Interviewer: The site offers small greasy side chains on a helical surface, surrounded by charged and polar groups. How does a binder cover the first kind while accommodating the second? Our target is a RusA family crossover junction endodeoxyribonuclease from Erysipelotrichaceae.

Target sequence: MITHHLKFTVKGEPVGKGRPRFVRATGRTYTPEKTVSYENLIAVTFEQNFPDFVPWDCPVEVYMTAYFSIPKSFSKKKHQMAVDELICPTKKPDTDNLAKCKDALNGIAWRDDALVVSEHVRKLYSETPRLEIEIYKWEAGE

Starting binder, a 77-residue minibinder: MSKEEKLKAIQAFIEYAKQEPSPEEMEEAVRFLDEAFKDTENKIIKKIIENLKRYASVNLDIVIGFFDLLKEELEKE

Backbone model:
């Protein structure tokens, strides 16, 4: 069932993409294990939601909403403000590092990352930490 | 192991992970699941188990995410 719009949810606290590290001994770069494991969780979640999906090879727009757990140190009032989305997380990971997590879907949801012509990322609090991903297909005349 | 026994074990490991077990304890839980699913032909389950085997001690929330996916995929069978 292919639509112009895909939506799926990755459970758990969102993780920002760490920078690859260069290892001089091997001449190679390595992505930190936490980043790789989270990207794999994103990819397997997508594949479970959309079995046998053929990657789109048209322009796409990507929307990512990262929901972070509400700190236990918050007062009852501040906790409710976080639930109501009146306050937002301002600590790491940054939105640019969260946006890079879409790389997990290269070759899976879209053929090539150049096809992502627009992306929107925001950070919110929630009692249910998660990463919500929406993908819109861009077709002239459909 | 039966499907019901596997589902109960996965749920128990989810609850156990929330108690912040040591890396060694998480690796034991993953070895149990690796053995329980060693003959699976489900490609999604195979991917989940491989990730758990490699990254069990990296981040507890990510491990719980894979346990949830495993439970969901097994329920489809």
């Amino acid at each position: 069932m292919i639509t112009h719009h895909l939506k799926f949810t990755v459970k758990g606290e969102p993780v920002g993409k760490g920078r690859p590290r260069f290892v001089r001994a091997t001449g190679r770069t390595y992505t930190p294990e936490k980043t790789v494991s989270y990207e794999n969780l994103i990819a397997v979640t997508f594949e479970q939601n959309f079995p046998d999906f053929v990657p789109w090879d048209c322009p796409v727009e990507v929307y990512m909403t990262a929901y972070f757990s509400i700190p236990k140190s918050f007062s009852k009032k501040k906790h409710q403000m976080a639930v109501d989305e009146l306050i937002c997380p301002t600590k790491k990971p940054d939105t640019d590092n969260l946006a890079k997590c879409k790389d997990a879907l290269n070759g899976i949801a879209w053929r090539d990352d150049a096809l992502v012509v627009s992306e929107h990322v925001r950070k919110l609090y929630s009692e249910t930490p998660r990463l919500e991903i929406e993908i819109y297909k861009w077709e002239a005349g459909e | 192991m039966s499907k019901e026994e596997k589902l109960k074990a996965i749920q128990a490991f989810i609850e156990y992970a929330k108690q912040e077990p040591s890396p060694e304890e998480m690796e034991e839980a993953v070895r149990f699941l690796d053995e329980a699913f060693k003959d699976t032909e489900n490609k999604i389950i195979k991917k989940i188990i491989e990730n758990l085997k490699r990254y069990a001690s990296v981040n507890l929330d990510i491990v719980i995410g894979f346990f949830d996916l495993l439970k969901e995929e097994l329920e489809k069978e």

Designer: The binder meets that surface mainly with its third and fourth helices and the loop between them. Every structure and outcome here is computed, with no experiment to confirm it. Each step changes the parent, meaning the best design so far.

Interviewer: Does Y55N+L69I hurt binding?

Designer: Yes, it is predicted to, so the parent stays. In helix 3, the binder's Y55 rests against the target's E33 and S37, whereas asparagine only grazes the target's N40. In helix 4, isoleucine at 69 keeps the target's V44 and T45 but loses Q48. The pose also shifts, and either change could be responsible.

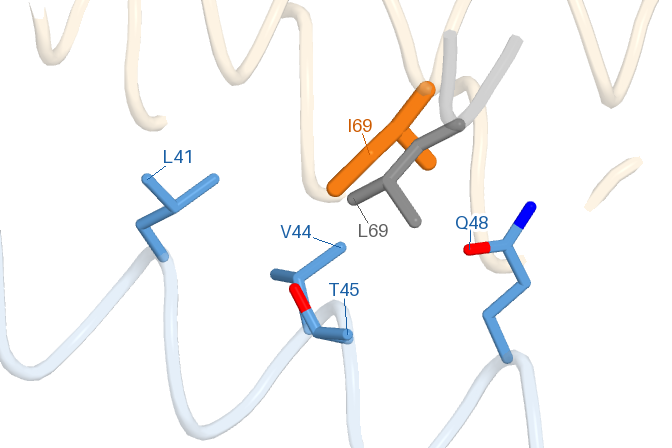
L69I beside the target's L41, V44, T45 and Q48, with the old side chain gray, the new one orange and target residues blue. Here and below, any dashes link polar atoms that lie close in one sampled model; the text goes by what most predictions agree on, which may be fewer bonds.

Interviewer: True or false: I44L+N59D would cost the binder some binding.

Designer: False; it gains predicted binding and becomes the parent. Leucine at 44, in helix 3, extends its packing from the target's E47 to V44 and Q48. In the loop, aspartate at 59 adds a salt bridge with the target's K34, which neutral asparagine cannot make. The binder's I48 also reaches the target's V44. The two changes share the credit.

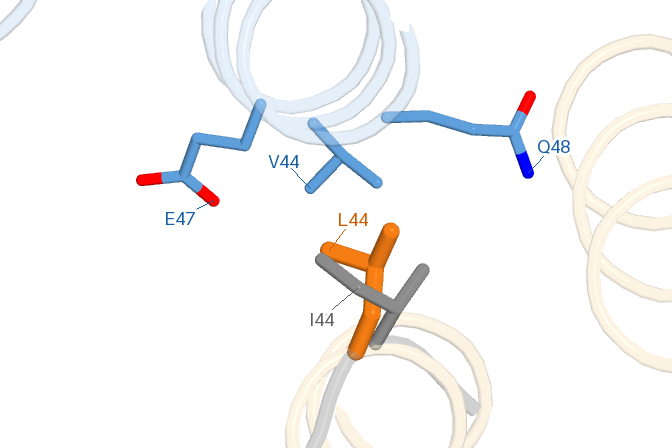
I44L with the target's V44, E47 and Q48.

Interviewer: Characterise the binding outcome of L44R+I62Y.

Designer: Severely impaired in the prediction, so both are dropped. No reliable pose emerges. Arginine puts a charge where leucine covered the target's V44, and tyrosine adds bulk where helix 4 meets the target's S37 and Y38. Either might disrupt the fit.

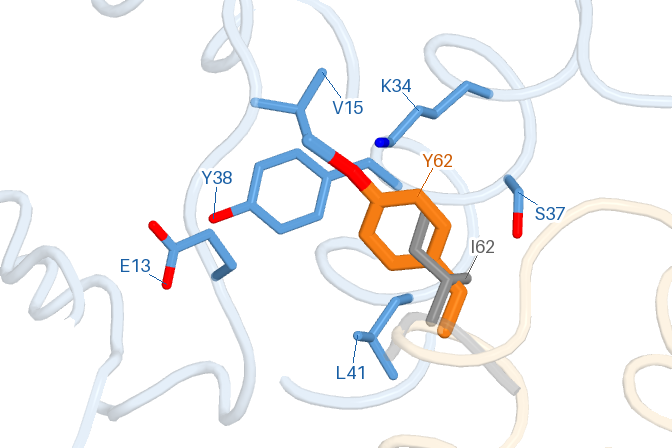
I62Y with the target's E13, V15, K34, S37, Y38 and L41.

Interviewer: Does I48W+D61H hurt binding?

Designer: Yes, predicted binding falls sharply, and the parent stays. The binder's I48 sits against the target's V44, where tryptophan may be too large. Its D61, in helix 4, only brushes the target's E13. The variant's placement is too uncertain to tell which change matters.

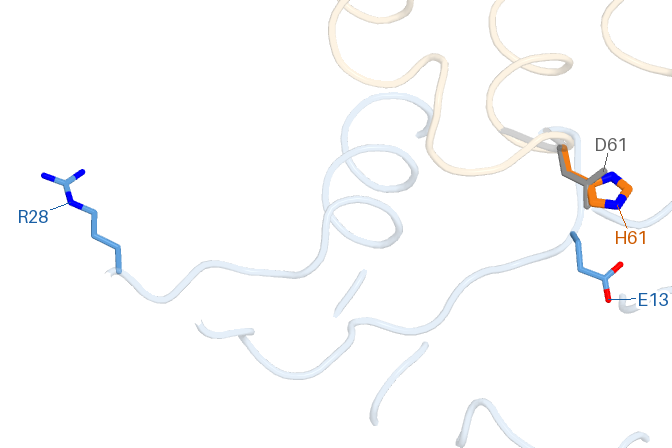
D61H with the target's E13 and R28.

Interviewer: True or false: K47V+I62S+E72D would cost some binding.

Designer: True, much of the predicted binding is lost, and none of them is kept. There is no dependable pose to inspect. Valine cannot replace the binder's K47 in its salt bridge with the target's E47, serine offers less packing surface at 62, and aspartate at 72 may fall short of the target's K11, which glutamate pairs with.

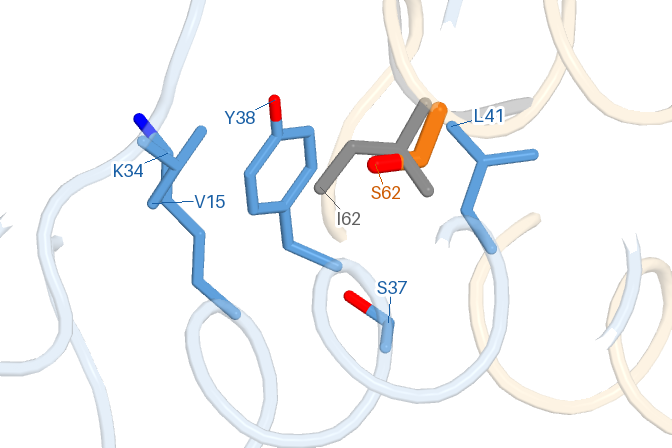
I62S, laid onto the parent's pose, with the target's V15, K34, S37, Y38 and L41.

Interviewer: Characterise the outcome of L44Y+E72T.

Designer: Strongly impaired predicted binding, leaving the parent in place. Tyrosine at 44 keeps the target's E47 but gives up V44 and Q48. Threonine at 72 touches the target's Q48 but forfeits the K11 salt bridge. A new bridge from the binder's K43 to the target's D52 apparently cannot compensate.

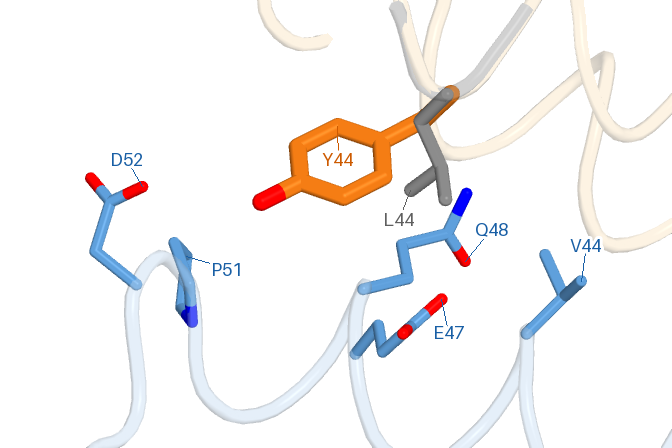
L44Y with the target's V44, E47, Q48, P51 and D52.

Interviewer: Does Y55F+G65A hurt binding?

Designer: No, it is predicted to help, and this is the new parent. Without its hydroxyl, the ring at 55 lies against the target's V36 and S37 rather than E33 and S37. Glycine at 65 hardly reaches the target's L41, while alanine's methyl meets both L41 and K11. Alanine also suits a helix better. Both changes plausibly contribute.

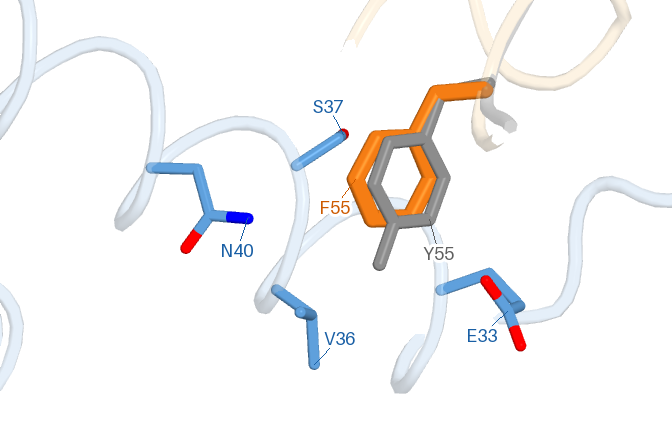
Y55F with the target's E33, V36, S37 and N40.

Interviewer: True or false: R54K+L69R+E72V would cost some binding.

Designer: True, the predicted loss is large, and all are discarded. The binder's R54 only skims the target's V36 and N40, so I suspect the others more. Arginine at 69 brings charge to the target's L41, V44 and T45, and valine at 72 cannot pair with K11. Without a trustworthy pose, that remains inference.

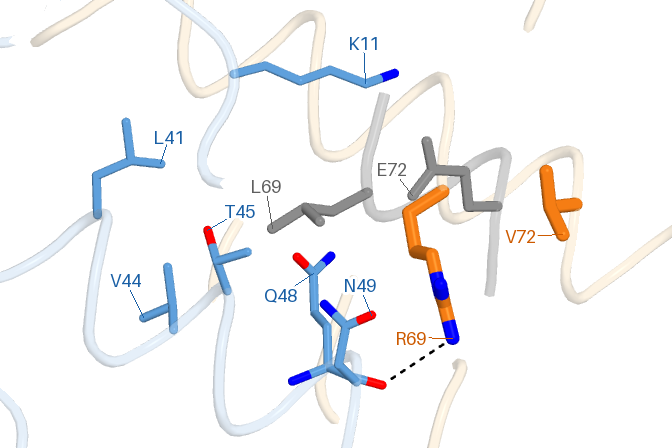
L69R and E72V with the target's K11, L41, V44, T45, Q48 and N49.

Interviewer: Characterise the outcome of K47L+I62Y.

Designer: Greatly impaired predicted binding, so the parent stands. Leucine at 47 trades the salt bridge with the target's E47 for packing against V44. Tyrosine at 62 leaves the target's S37 but touches G12, K34, Y38 and L41, and hydrogen-bonds to the E13 backbone. Those added contacts don't explain the decline; the lost bridge or a strained fit might.

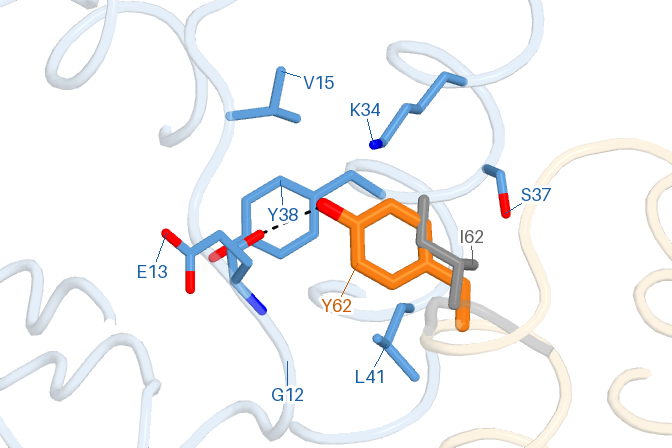
I62Y with the target's G12, E13, V15, K34, S37, Y38 and L41.

Interviewer: Does N51D+A65G+L69Y hurt binding?

Designer: Yes, badly, according to the prediction, and none carries forward. Aspartate at 51, in helix 3, keeps asparagine's hydrogen bond to the target's N40. Glycine gives up alanine's packing against the target's K11 and L41. Tyrosine at 69 adds a hydrogen bond to the target's T45, but elsewhere the binder's K47 loses its bridge, and its F66 and D68 lose the target's V44 and K11 respectively. The larger ring may be displacing its neighbours.

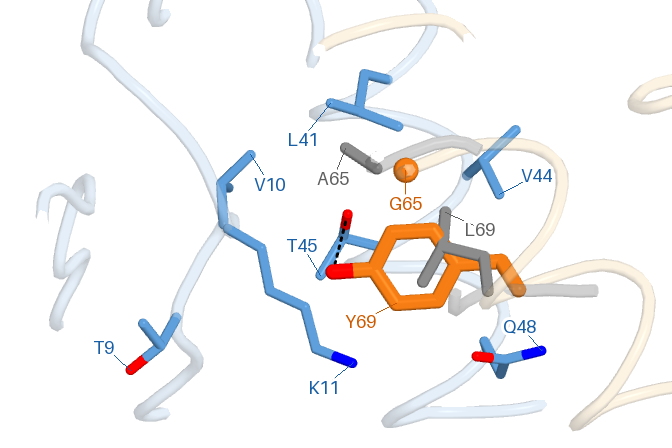
L69Y and A65G with the target's T9, V10, K11, L41, V44, T45 and Q48.

Interviewer: True or false: V58P+F66L+E72H would cost some binding.

Designer: True, modelled binding drops steeply, so the parent is retained. The loop's V58 touches the target's E33 and K34, while proline holds no lasting contact. In helix 4, F66 spans the target's N40, L41 and V44, but leucine reaches only L41. Histidine at 72 loses the bridge to the target's K11. All three positions give something up.

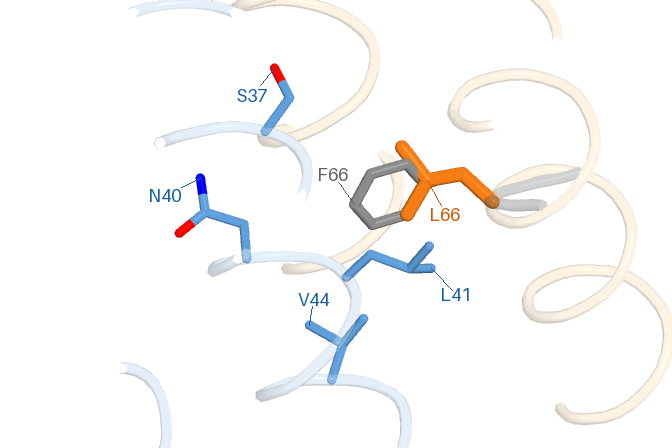
F66L with the target's S37, N40, L41 and V44.

Interviewer: Characterise the outcome of E27K+D61S+D68I.

Designer: Improved predicted binding, making this the parent. Position 27, in helix 2, has no persistent target contact either way. Serine at 61 hydrogen-bonds to the backbone of the target's E13 and removes a negative charge near that glutamate. Isoleucine at 68 rests on the target's K11, as aspartate did, and may better suit lysine's hydrocarbon stem. The binder's L69 loses the target's T45. No single change can claim the gain.

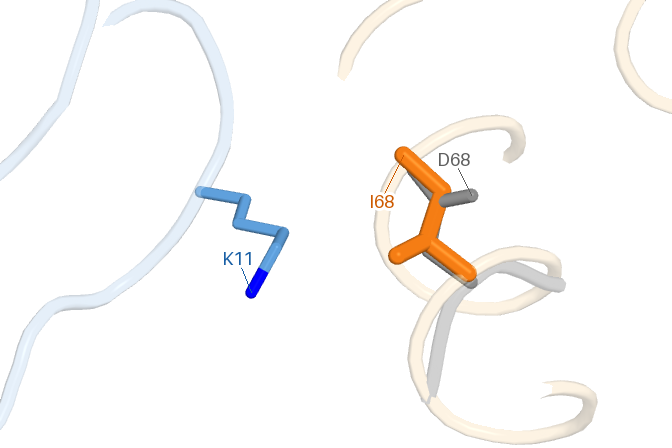
D68I with the target's K11.

Interviewer: Does F55Y+F66P hurt binding?

Designer: Yes, the predicted damage is severe, with no convincing pose, and the parent stays. The ring at 55 now touches the target's E33, V36 and S37, and earlier parents accommodated tyrosine there. Proline is the likelier culprit, since it removes the ring over the target's N40, L41 and V44 and probably distorts helix 4.

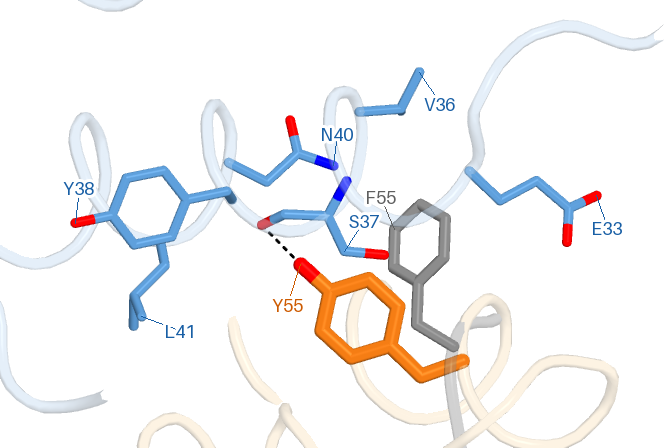
F55Y with the target's E33, V36, S37, Y38, N40 and L41.

Interviewer: True or false: L44M+L69F would cost some binding.

Designer: True, a great deal is lost in the prediction, and neither is kept. Both parent leucines contact the target's V44. Flexible methionine and bulky phenylalanine are still hydrophobic, so shape may matter, though the pose is too uncertain to show how.

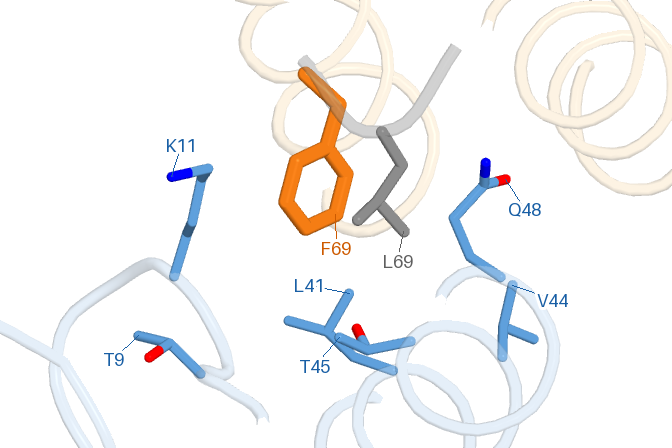
L69F with the target's T9, K11, L41, V44, T45 and Q48.

Interviewer: Characterise the outcome of D59W+F66I+E72L.

Designer: Heavily impaired predicted binding, so the parent holds. No credible pose appears, but the changes remove the acids that pair with the target's K34 and K11, along with the central ring at 66. Extra hydrophobic surface seems a poor substitute.

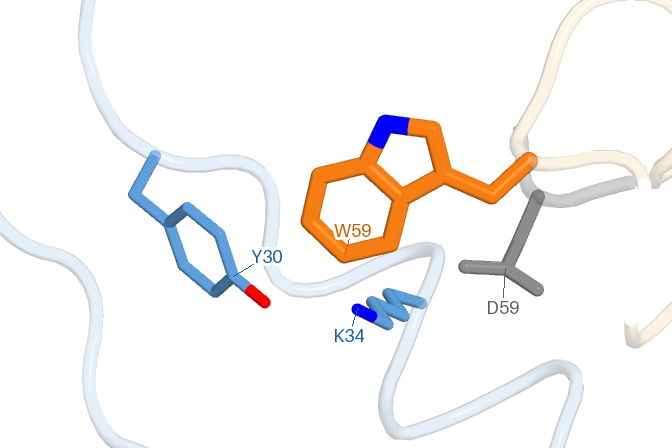
D59W, laid onto the parent's pose, with the target's Y30 and K34.

Interviewer: Does I62T+F66V hurt binding?

Designer: Yes, it is expected to, and both are dropped. Threonine at 62 keeps the target's S37 and exchanges Y38 for L41. Valine at 66 scarcely reaches the target's L41 and loses N40 and V44. The binder's I48 also leaves the target's V44, and its N51 loses the hydrogen bond to N40. Smaller side chains probably leave the centre underfilled.

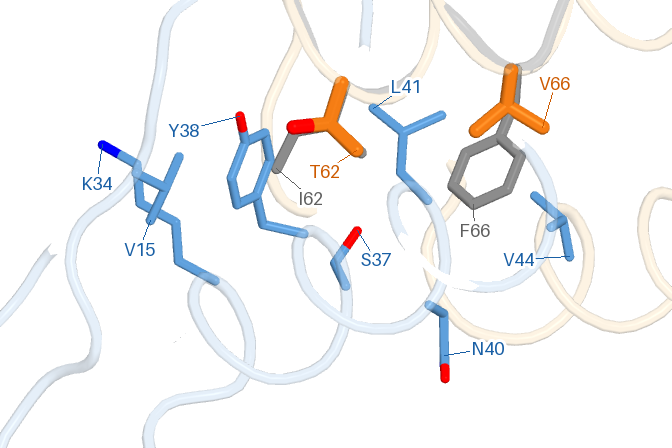
I62T and F66V with the target's V15, K34, S37, Y38, N40, L41 and V44.

Interviewer: True or false: F66L+L69A would cost some binding.

Designer: True, predicted binding is lost, and the parent remains. Leucine at 66 again reaches only the target's L41. Alanine at 69 preserves the backbone hydrogen bond to the target's Q48, which needs no particular side chain, but stops covering L41 and V44. Both changes thin the packing over the same patch.

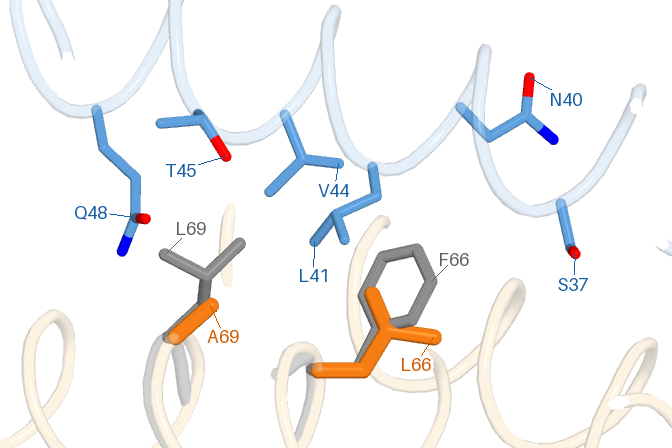
L69A and F66L with the target's S37, N40, L41, V44, T45 and Q48.

Interviewer: Which design is best overall?

Designer: The one carrying E27K+I44L+Y55F+N59D+D61S+G65A+D68I. Its predicted binding is far better than the starting binder's, and its modelled interface is confident.

Final sequence: MSKEEKLKAIQAFIEYAKQEPSPEEMKEAVRFLDEAFKDTENKLIKKIIENLKRFASVDLSIVIAFFILLKEELEKE

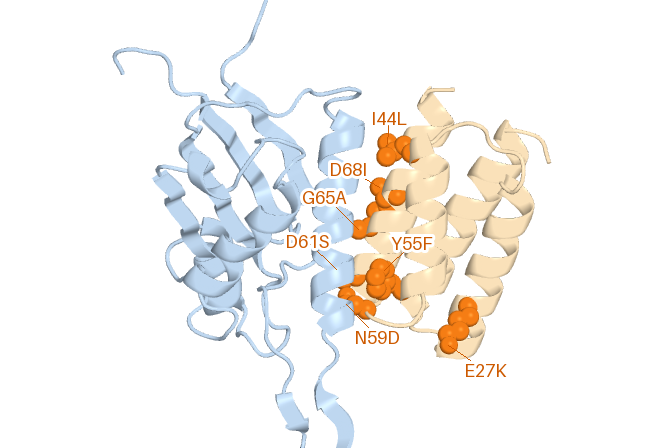
The final complex, with the target pale blue, the binder pale orange and side chains that differ from the start as orange spheres.

Interviewer: What does this target want from a binder?

Designer: The predictions favor closely fitted hydrophobic side chains over the target's L41 and V44, supplied by the binder's L44, I48, A65, F66 and L69. Further along, they favor the binder's F55 against the target's V36 and S37, and its I62 against S37 and Y38.

Around that core, they favor complementary charges: the binder's K47, D59 and E72 opposite the target's E47, K34 and K11, respectively. The binder's S61 and N51 hydrogen-bond to the target's E13 backbone and N40, its E73 and K76 engage Q48, and its I68 lies along K11.

They disfavor designs that shrink 62 or 66, put aromatic rings or charges in place of the core's aliphatic residues, introduce proline at the interface, or give up the salt bridges. Because the changes always come in groups, these preferences are firmer as a pattern than for any single residue.